A tryptophan, set among glutamines and beside an exposed strand edge, is the most distinctive residue of this binding site. The target is a 2Fe-2S ferredoxin-type domain-containing protein from Betaproteobacteria, and the binder is a nanobody.

Target sequence: MSETAPQPVFRVTLLPGGETFDCAADQPLMLAGLAAGVALPWSCRNGTCRTCISQLLQGRIEHNIPWPGLSAEEKAQGWVLPCVACPRSDVTLQCV

Starting nanobody: QVQLVESGGGLVQAGGSLRLSCAASGFSSSYSRMGWYRQAPGKQRELVAAIFARDFTYYGDSVKGRFTISRGNAKNTVYLQMNSLSVEDTAVYYCARNDGTYVGLYNAEDVEYWGQGTQVTVSS

Predicted complex (target, then binder):
């Protein structure tokens, strides 16, 4: 049971596989997927690199670190890092 | 100033083909998320096709297999090849682009830049 105020919860969809899970606004997408038992397509489960990089197709996110490892060009192209990205709406990601 | 310019619309008989072009100018990035929406009379604007980084593509169910989205050699132009057109494809087609960080392209309310639209009319 949480001792803090409830956070909004959003639906996450992963493509191409179509897996879905819920993610609280203060929770990184990767961790919510792991907690929900979803088979994640990302190989970086130990958080060591940018292998979680995914294309944001629908929705909004915010990274929970000030300097995510994305270039300005990658940000403009729609790349995000689900290991440190928290949802701000329902989200659809294209896994690579 | 940034600009999206559509071309290639017009009148075509059912079963025919058209190729739409969208030229993007004034943008700082040559690799960006772009797509085509359409709006038929009395309906909401809907996503038809989109092309993303690494040329991942999306197609609406009603156009899959008939339409193909692609980028031009210069990467600032996006094409929509529309084959096997039917009356149901009649609509204004809009080029859409989104360079915003951490925002997707699928929802029309998230689109940053729209073209003026080009009319496609399919006669029976």
């Amino acid at each position: 049971m949480s001792e803090t105020a409830p956070q909004p919860v959003f639906r996450v969809t992963l493509l191409p596989g179509g897996e879905t899970f819920d993610c609280a606004a203060d929770q990184p997408l990767m961790l919510a997927g792991l907690a929900a038992g979803v088979a994640l397509p990302w190989s970086c489960r130990n958080g060591t690199c940018r292998t979680c990089i995914s294309q944001l197709l629908q929705g909004r996110i915010e990274h929970n670190i000030p300097w995510p490892g994305l270039s300005a060009e990658e940000k403009a192209q729609g790349w995000v890092l689900p290991c440190v990205a928290c949802p701000r709406s329902d989200v659809t990601l294209q896994c690579v | 100033q940034v600009q999206l310019v559509e071309s290639g619309g017009g009148l075509v008989q059912a079963g025919g083909s058209l190729r739409l072009s969208c030229a993007a100018s004034g943008f700082s990035s040559s690799y960006s998320r772009m797509g085509w929406y359409r709006q038929a009379p009395g309906k909401q604007r809907e996503l038809v096709a989109a092309i993303f980084a690494r040329d991942f593509t999306y197609y609406g169910d009603s156009v899959k297999g008939r339409f193909t989205i692609s980028r031009g050699n210069a990467k600032n132009t996006v094409y929509l090849q529309m084959n096997s057109l039917s009356v149901e494809d009649t609509a204004v087609y809009y080029c859409a682009r989104n360079d915003g960080t951490y925002v997707g392209l699928y929802n029309a309310e998230d689109v940053e830049y729209w073209g003026q639209g080009t009319q496609v009319t399919v006669s029976s």

All structures and binding outcomes here are computational estimates, and none has been measured. Numbering is sequential along each chain, with no antibody scheme. Mutations are always in the nanobody, and each variant is compared with the working design, the best so far, initially the starting sequence.

## Variant 1: F52->N + R54->L

In CDR2, F52 rests on target Q55 and L57, and R54 lies against that tryptophan, W79. The pair is expected to hurt. No reliable bound arrangement emerges, perhaps because asparagine cannot replace the broad nonpolar face of phenylalanine.

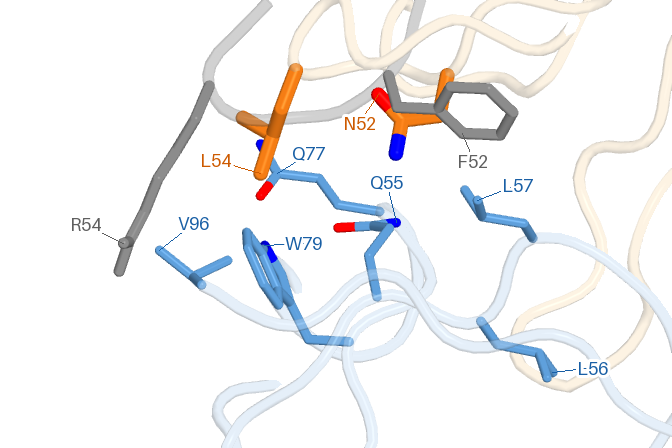
F52->N and R54->L near target Q55, L57 and W79, with old side chains gray, new ones orange and target residues blue. Throughout, dashed lines are the polar contacts of just the one model drawn; the text follows the consensus of the predictions, so the two can differ.

## Variant 2: R54->V + G104->W

R54 touches target W79, while G104 in CDR3 makes a backbone hydrogen bond with target G59. This variant is predicted to be deleterious, and its placement is uncertain. Valine may be too short, or the new indole too bulky.

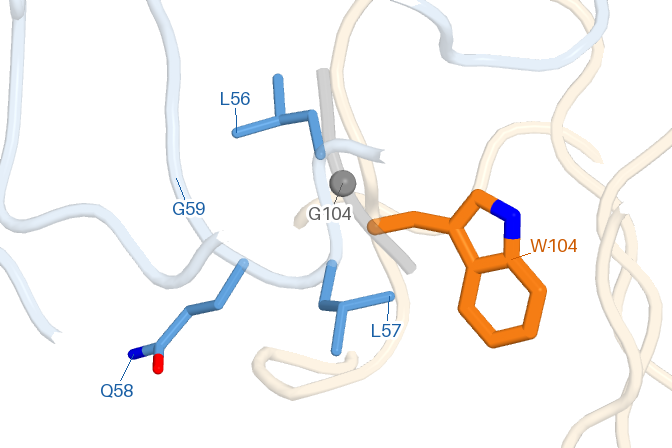
G104->W overlaid on the working design's pose, near target Q58 and G59.

## Variant 3: Y31->I + R33->P

In CDR1, Y31 leans on target Q77, and R33 hydrogen-bonds to the target's A76 backbone while lying across Q77 and G78. The mutations are predicted to destabilize the complex. There is no dependable geometry to inspect, but proline cannot donate that hydrogen bond.

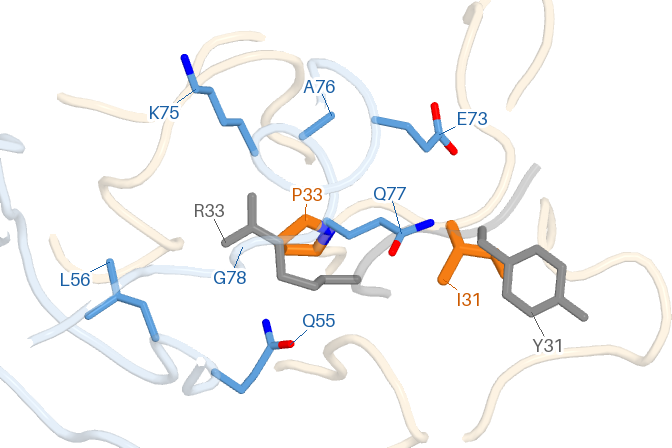
Y31->I and R33->P near target A76, Q77 and G78.

## Variant 4: S29->L + R33->K

S29 has no consistent partner, whereas R33 engages target A76 through G78. The combination is expected to hurt, and the model cannot place it securely. Lysine keeps the charge, so arginine's reach or shape may matter, although the leucine could also contribute.

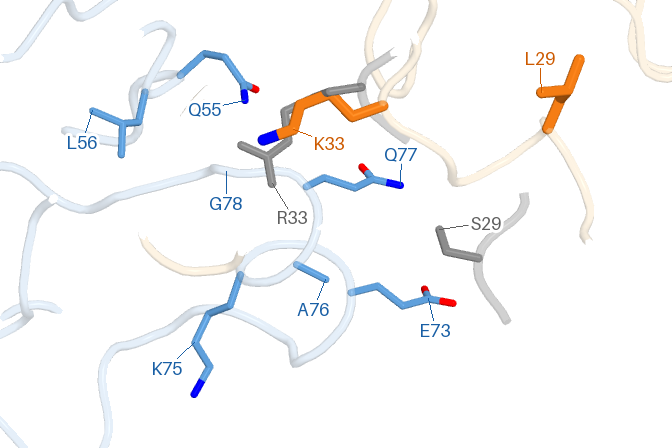
S29->L and R33->K, with target A76, Q77 and G78.

## Variant 5: R33->H + T101->E

R33 bonds to the target backbone at A76, and T101 sits against target K75. The result is predicted to be deleterious. Glutamate might seem a natural partner for the lysine, but no trustworthy structure supports a salt bridge, and histidine probably falls short of arginine's reach.

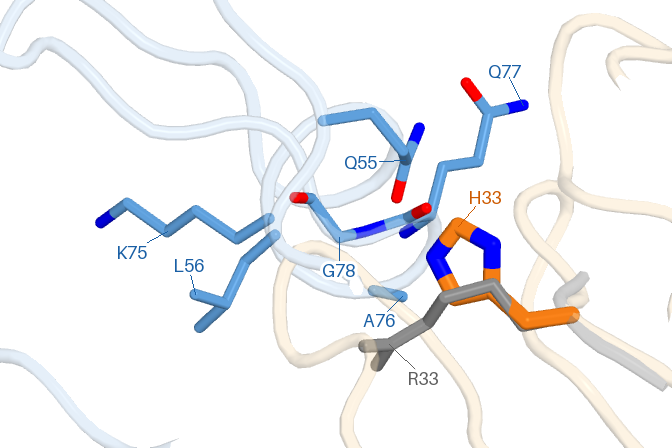
R33->H superimposed on the working design's pose, beside target A76 through G78.

## Variant 6: R33->N + T101->Y

The same positions change, with their contacts spanning target K75 through G78. These substitutions are predicted to destabilize the complex, leaving its geometry unresolved. Asparagine can donate hydrogen bonds but is short, and tyrosine may crowd the space that threonine occupies.

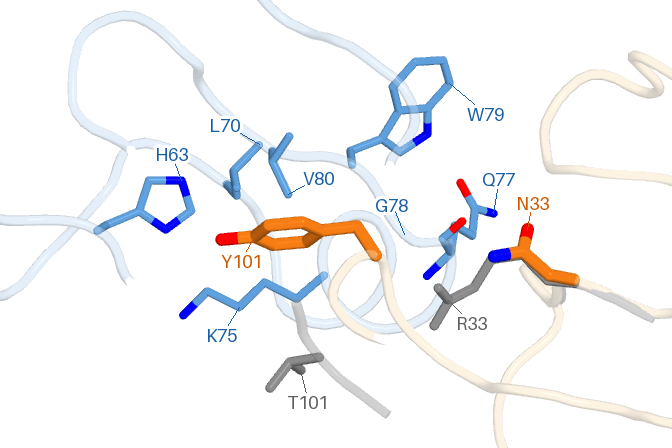
R33->N and T101->Y laid onto the working design's pose, near target H63, K75 and Q77.

## Variant 7: N98->V + G104->L

N98 only grazes target A76, while G104 pairs with the backbone of target G59. Together the mutations are expected to hurt. No clear binding mode results; the glycine's closer involvement makes its replacement the likelier cause.

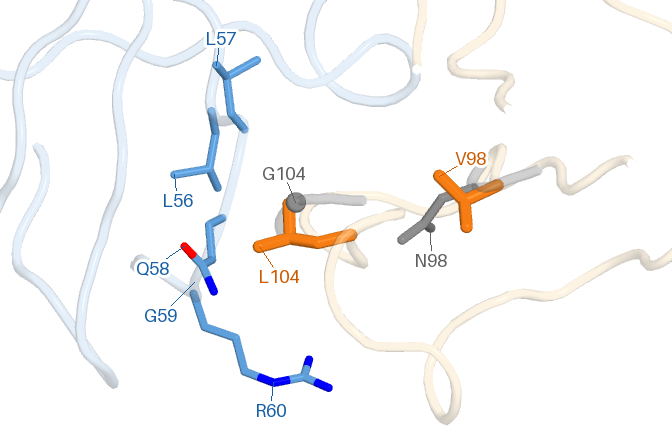
N98->V and G104->L, with target L56 through R60.

## Variant 8: R33->E + F52->V

R33 reaches the backbone of target A76, and F52 covers target Q55 and L57. The pair is predicted to be deleterious, with no convincing pose. Glutamate cannot normally donate to a carbonyl and valine covers less surface, so either could be responsible.

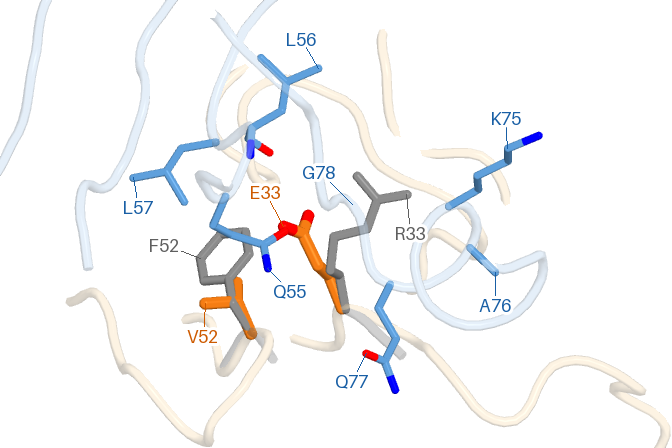
R33->E and F52->V overlaid on the working design's pose, near target Q55, L57 and A76.

## Variant 9: R54->Y + F56->Q

R54 contacts target W79, and F56 lies over target Q94 and V96. This change is predicted to destabilize the complex. The new contacts cannot be assigned, but glutamine may be too polar here, or tyrosine may fit less readily than flexible arginine.

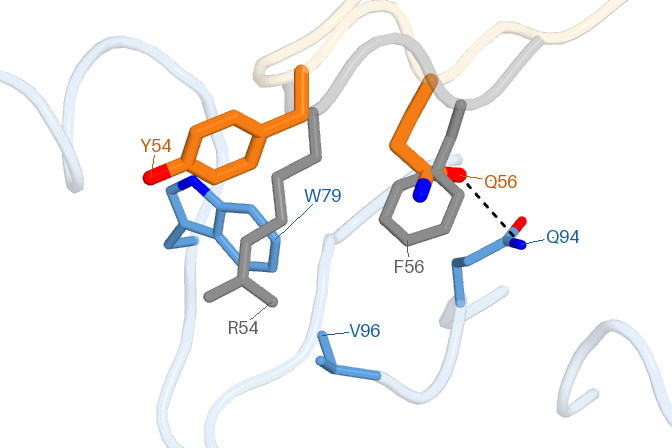
R54->Y and F56->Q beside target W79, Q94 and V96.

## Variant 10: R33->T + G100->D

R33 spans target A76 through G78, and G100 just brushes target K75. The variant is expected to hurt, and its position on the target is unclear. Threonine probably cannot bridge the gap, while aspartate could restrict the CDR3 backbone.

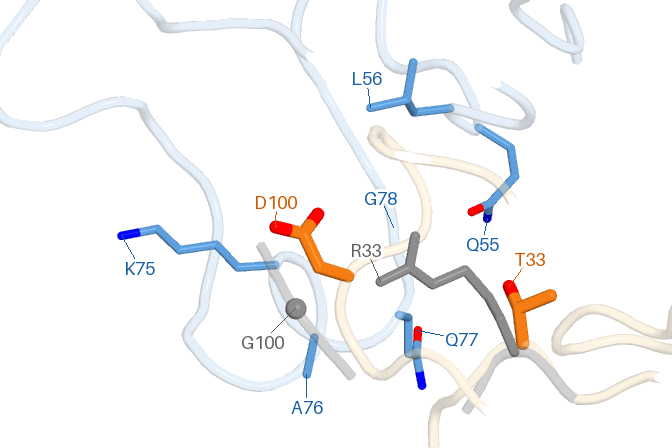
R33->T and G100->D superimposed on the working design's pose, near target K75 through G78.

## Variant 11: F52->N + G104->Y

F52 meets target Q55 and L57, and G104 bonds to target G59. The combination is predicted to be deleterious. Without a reliable complex to examine, lost packing in CDR2 and crowding in CDR3 are both plausible.

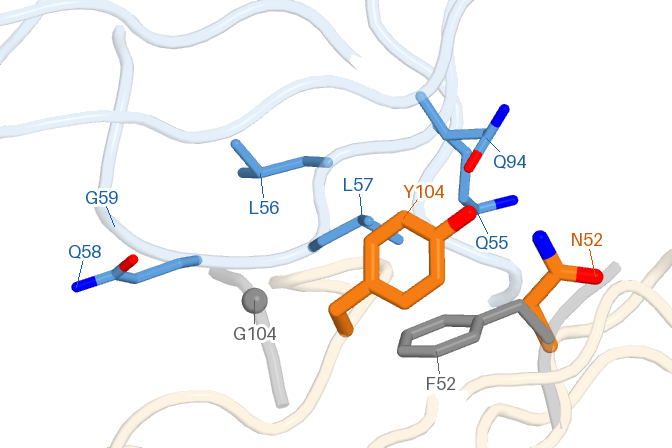
F52->N and G104->Y laid onto the working design's pose, near target Q55, L57 and G59.

## Variant 12: G104->L

Only G104, the backbone partner of target G59, changes. This mutation is predicted to destabilize the complex, and no well-defined pose remains. The loop probably needs glycine's small size or conformational freedom, a reading that also fits the tryptophan and tyrosine variants.

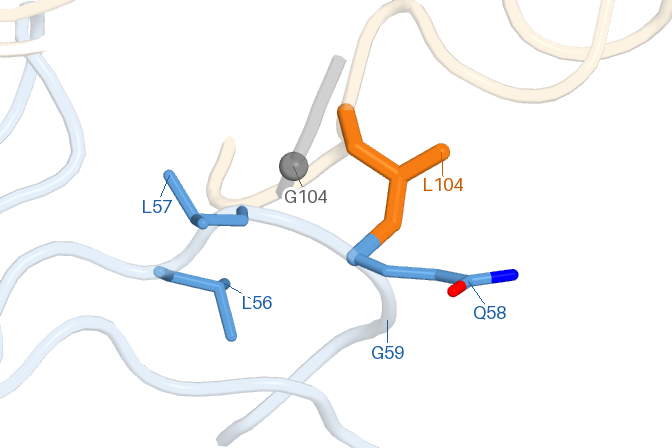
G104->L beside target L56 through G59.

## Variant 13: Y31->I + F56->I

Y31 rests on target Q77, and F56 on target Q94 and V96. The pair is predicted to be beneficial and becomes the working design. I31 keeps the contact with target Q77, while I56 retains target Q94 and trades V96 for Q55. Compact nonpolar side chains may sit better against these glutamines, though neither mutation can be credited alone. Because I31 is accommodated here, proline looks the likelier problem in variant 3.

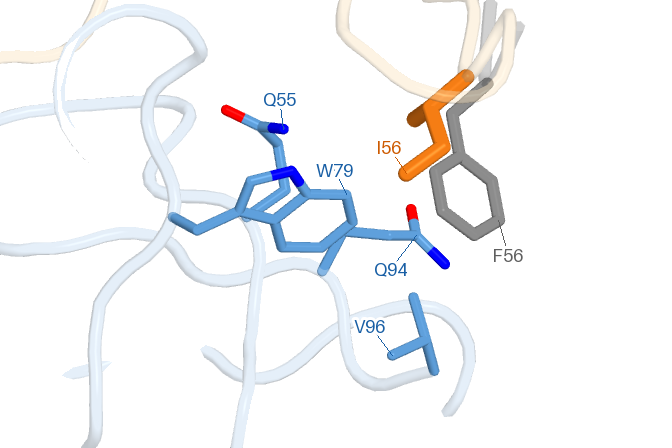
F56->I among target Q55, W79, Q94 and V96.

## Variant 14: R33->P + N107->Y

R33 hydrogen-bonds to target A76, and N107 both bonds to and lies against target Q58. The mutations are expected to hurt severely, and the nanobody is no longer placed with confidence. Proline removes a donor, and tyrosine may be too long to stand in for asparagine.

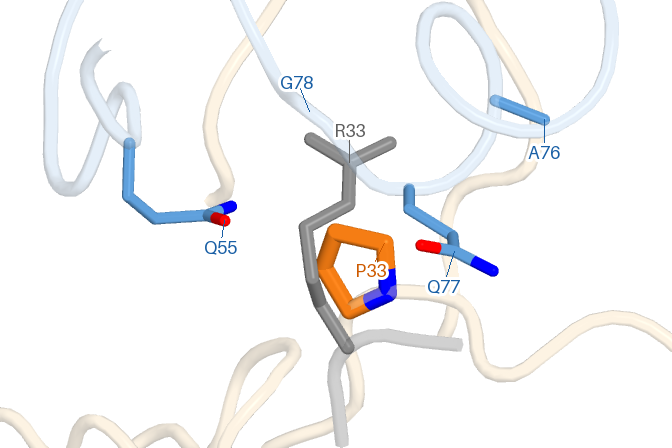
R33->P near target A76, Q77 and G78.

## Variant 15: R33->Y + T101->E

R33 lies along target A76 through G78, with T101 against target K75. This variant is predicted to be strongly deleterious and yields no dependable arrangement. A rigid ring may not reproduce arginine's bonding geometry, though the glutamate shared with variant 5 is also suspect.

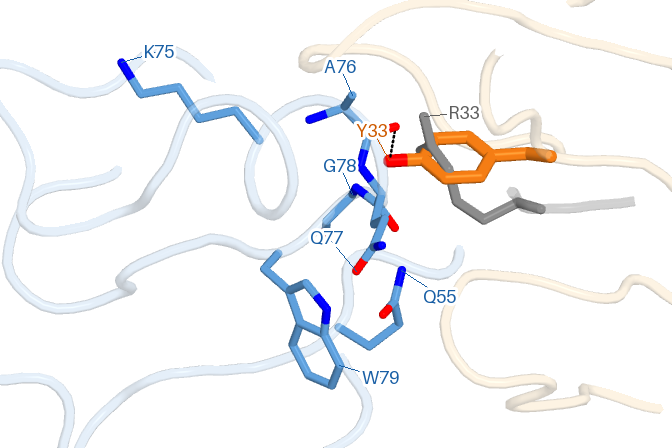
R33->Y beside target K75 through W79.

## Variant 16: T101->E + Y102->I

T101 touches target K75. Y102 pairs with the backbone of target I61, nestles against target I61, H63 and K75, and hydrogen-bonds to that histidine. The change is predicted to destabilize the complex greatly. Its contacts are indeterminate, but isoleucine lacks both the ring and the hydroxyl that seem to suit this niche; glutamate may again contribute.

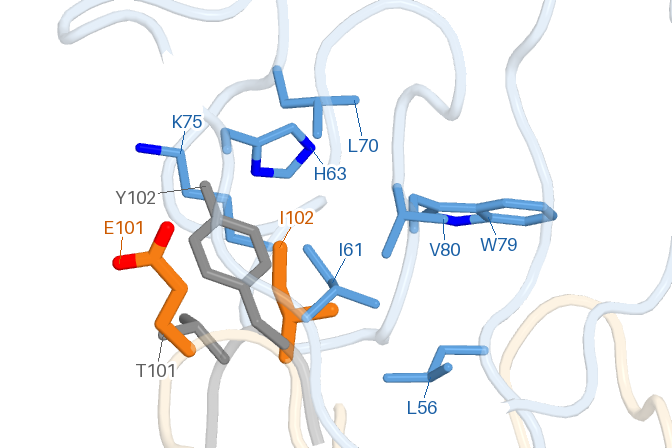
T101->E and Y102->I near target I61, H63 and K75.

## Variant 17: A53->I + Y106->M

A53 touches target W79, while Y106 pairs with the backbone of target L57 and lies over target L57 and Q58. The pair is expected to help substantially, and both mutations enter the working design. I53 reaches target Q55 and Q77 as well as W79, M106 preserves the tyrosine's contacts, and nanobody R33 gains a hydrogen bond to the backbone of target Q77. Either the wider packing or methionine's flexibility could explain the gain.

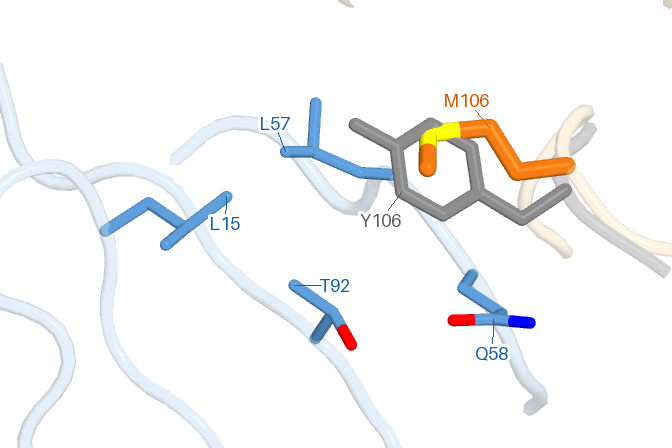
Y106->M among target L15, L57, Q58 and T92.

## Variant 18: I53->A

I53, which contacts target Q55, Q77 and W79, returns to alanine. The reversion is predicted to stabilize the complex and is kept. A53 touches only target W79, and nanobody R33 loses its bond to target Q77, so the contacts do not explain the improvement. This sequence differs from variant 13 only by Y106->M, which assigns the large predicted gain to methionine.

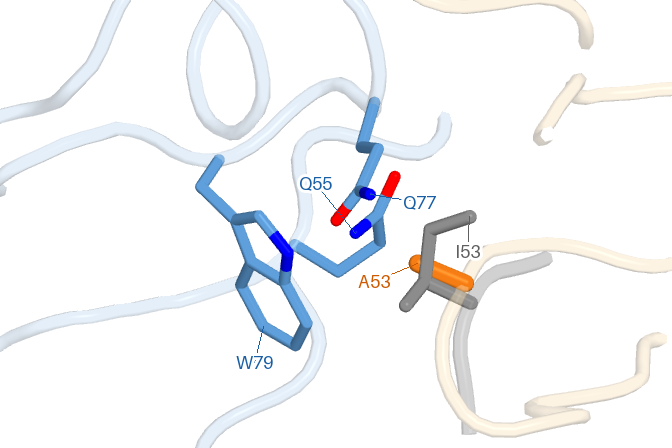
I53->A beside target Q55, Q77 and W79.

## What this target wants

The best design overall is variant 18, carrying Y31->I + F56->I + Y106->M. Its interface is confidently modelled, and it is predicted to bind far better than the start.

Final nanobody: QVQLVESGGGLVQAGGSLRLSCAASGFSSSISRMGWYRQAPGKQRELVAAIFARDITYYGDSVKGRFTISRGNAKNTVYLQMNSLSVEDTAVYYCARNDGTYVGLMNAEDVEYWGQGTQVTVSS

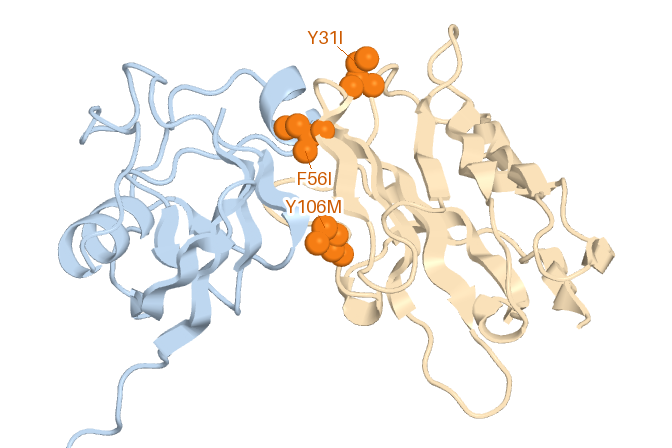
The whole final complex, with the target pale blue, the nanobody pale orange and side chains that differ from the start as orange spheres.

The predictions favor a CDR3 that pairs backbone to backbone with the target: Y102 with target I61, G104 with target G59, and L105 and M106 with target L57. Glycine is preferred at 104, and flexible, nonpolar methionine over tyrosine at 106. Alongside, N107 hydrogen-bonds to target Q58, while V103 touches target R60 and D110 forms a salt bridge with it, although those last two positions are never varied.

Elsewhere on the nanobody, they favor arginine at 33 to reach the backbone of target A76, phenylalanine at 52 over target Q55 and L57, and a small alanine at 53 with R54 against target W79. Isoleucines at 31 and 56 are favored as a pair, and nanobody Y58 rests on target L15 in the final model.

The predictions argue against bulk at 104 and, judging only from paired mutations, against glutamate at 101 or replacing R33, F52, R54, Y102 or N107. As position 53 shows, a side chain that touches more of the target is not necessarily predicted to bind better.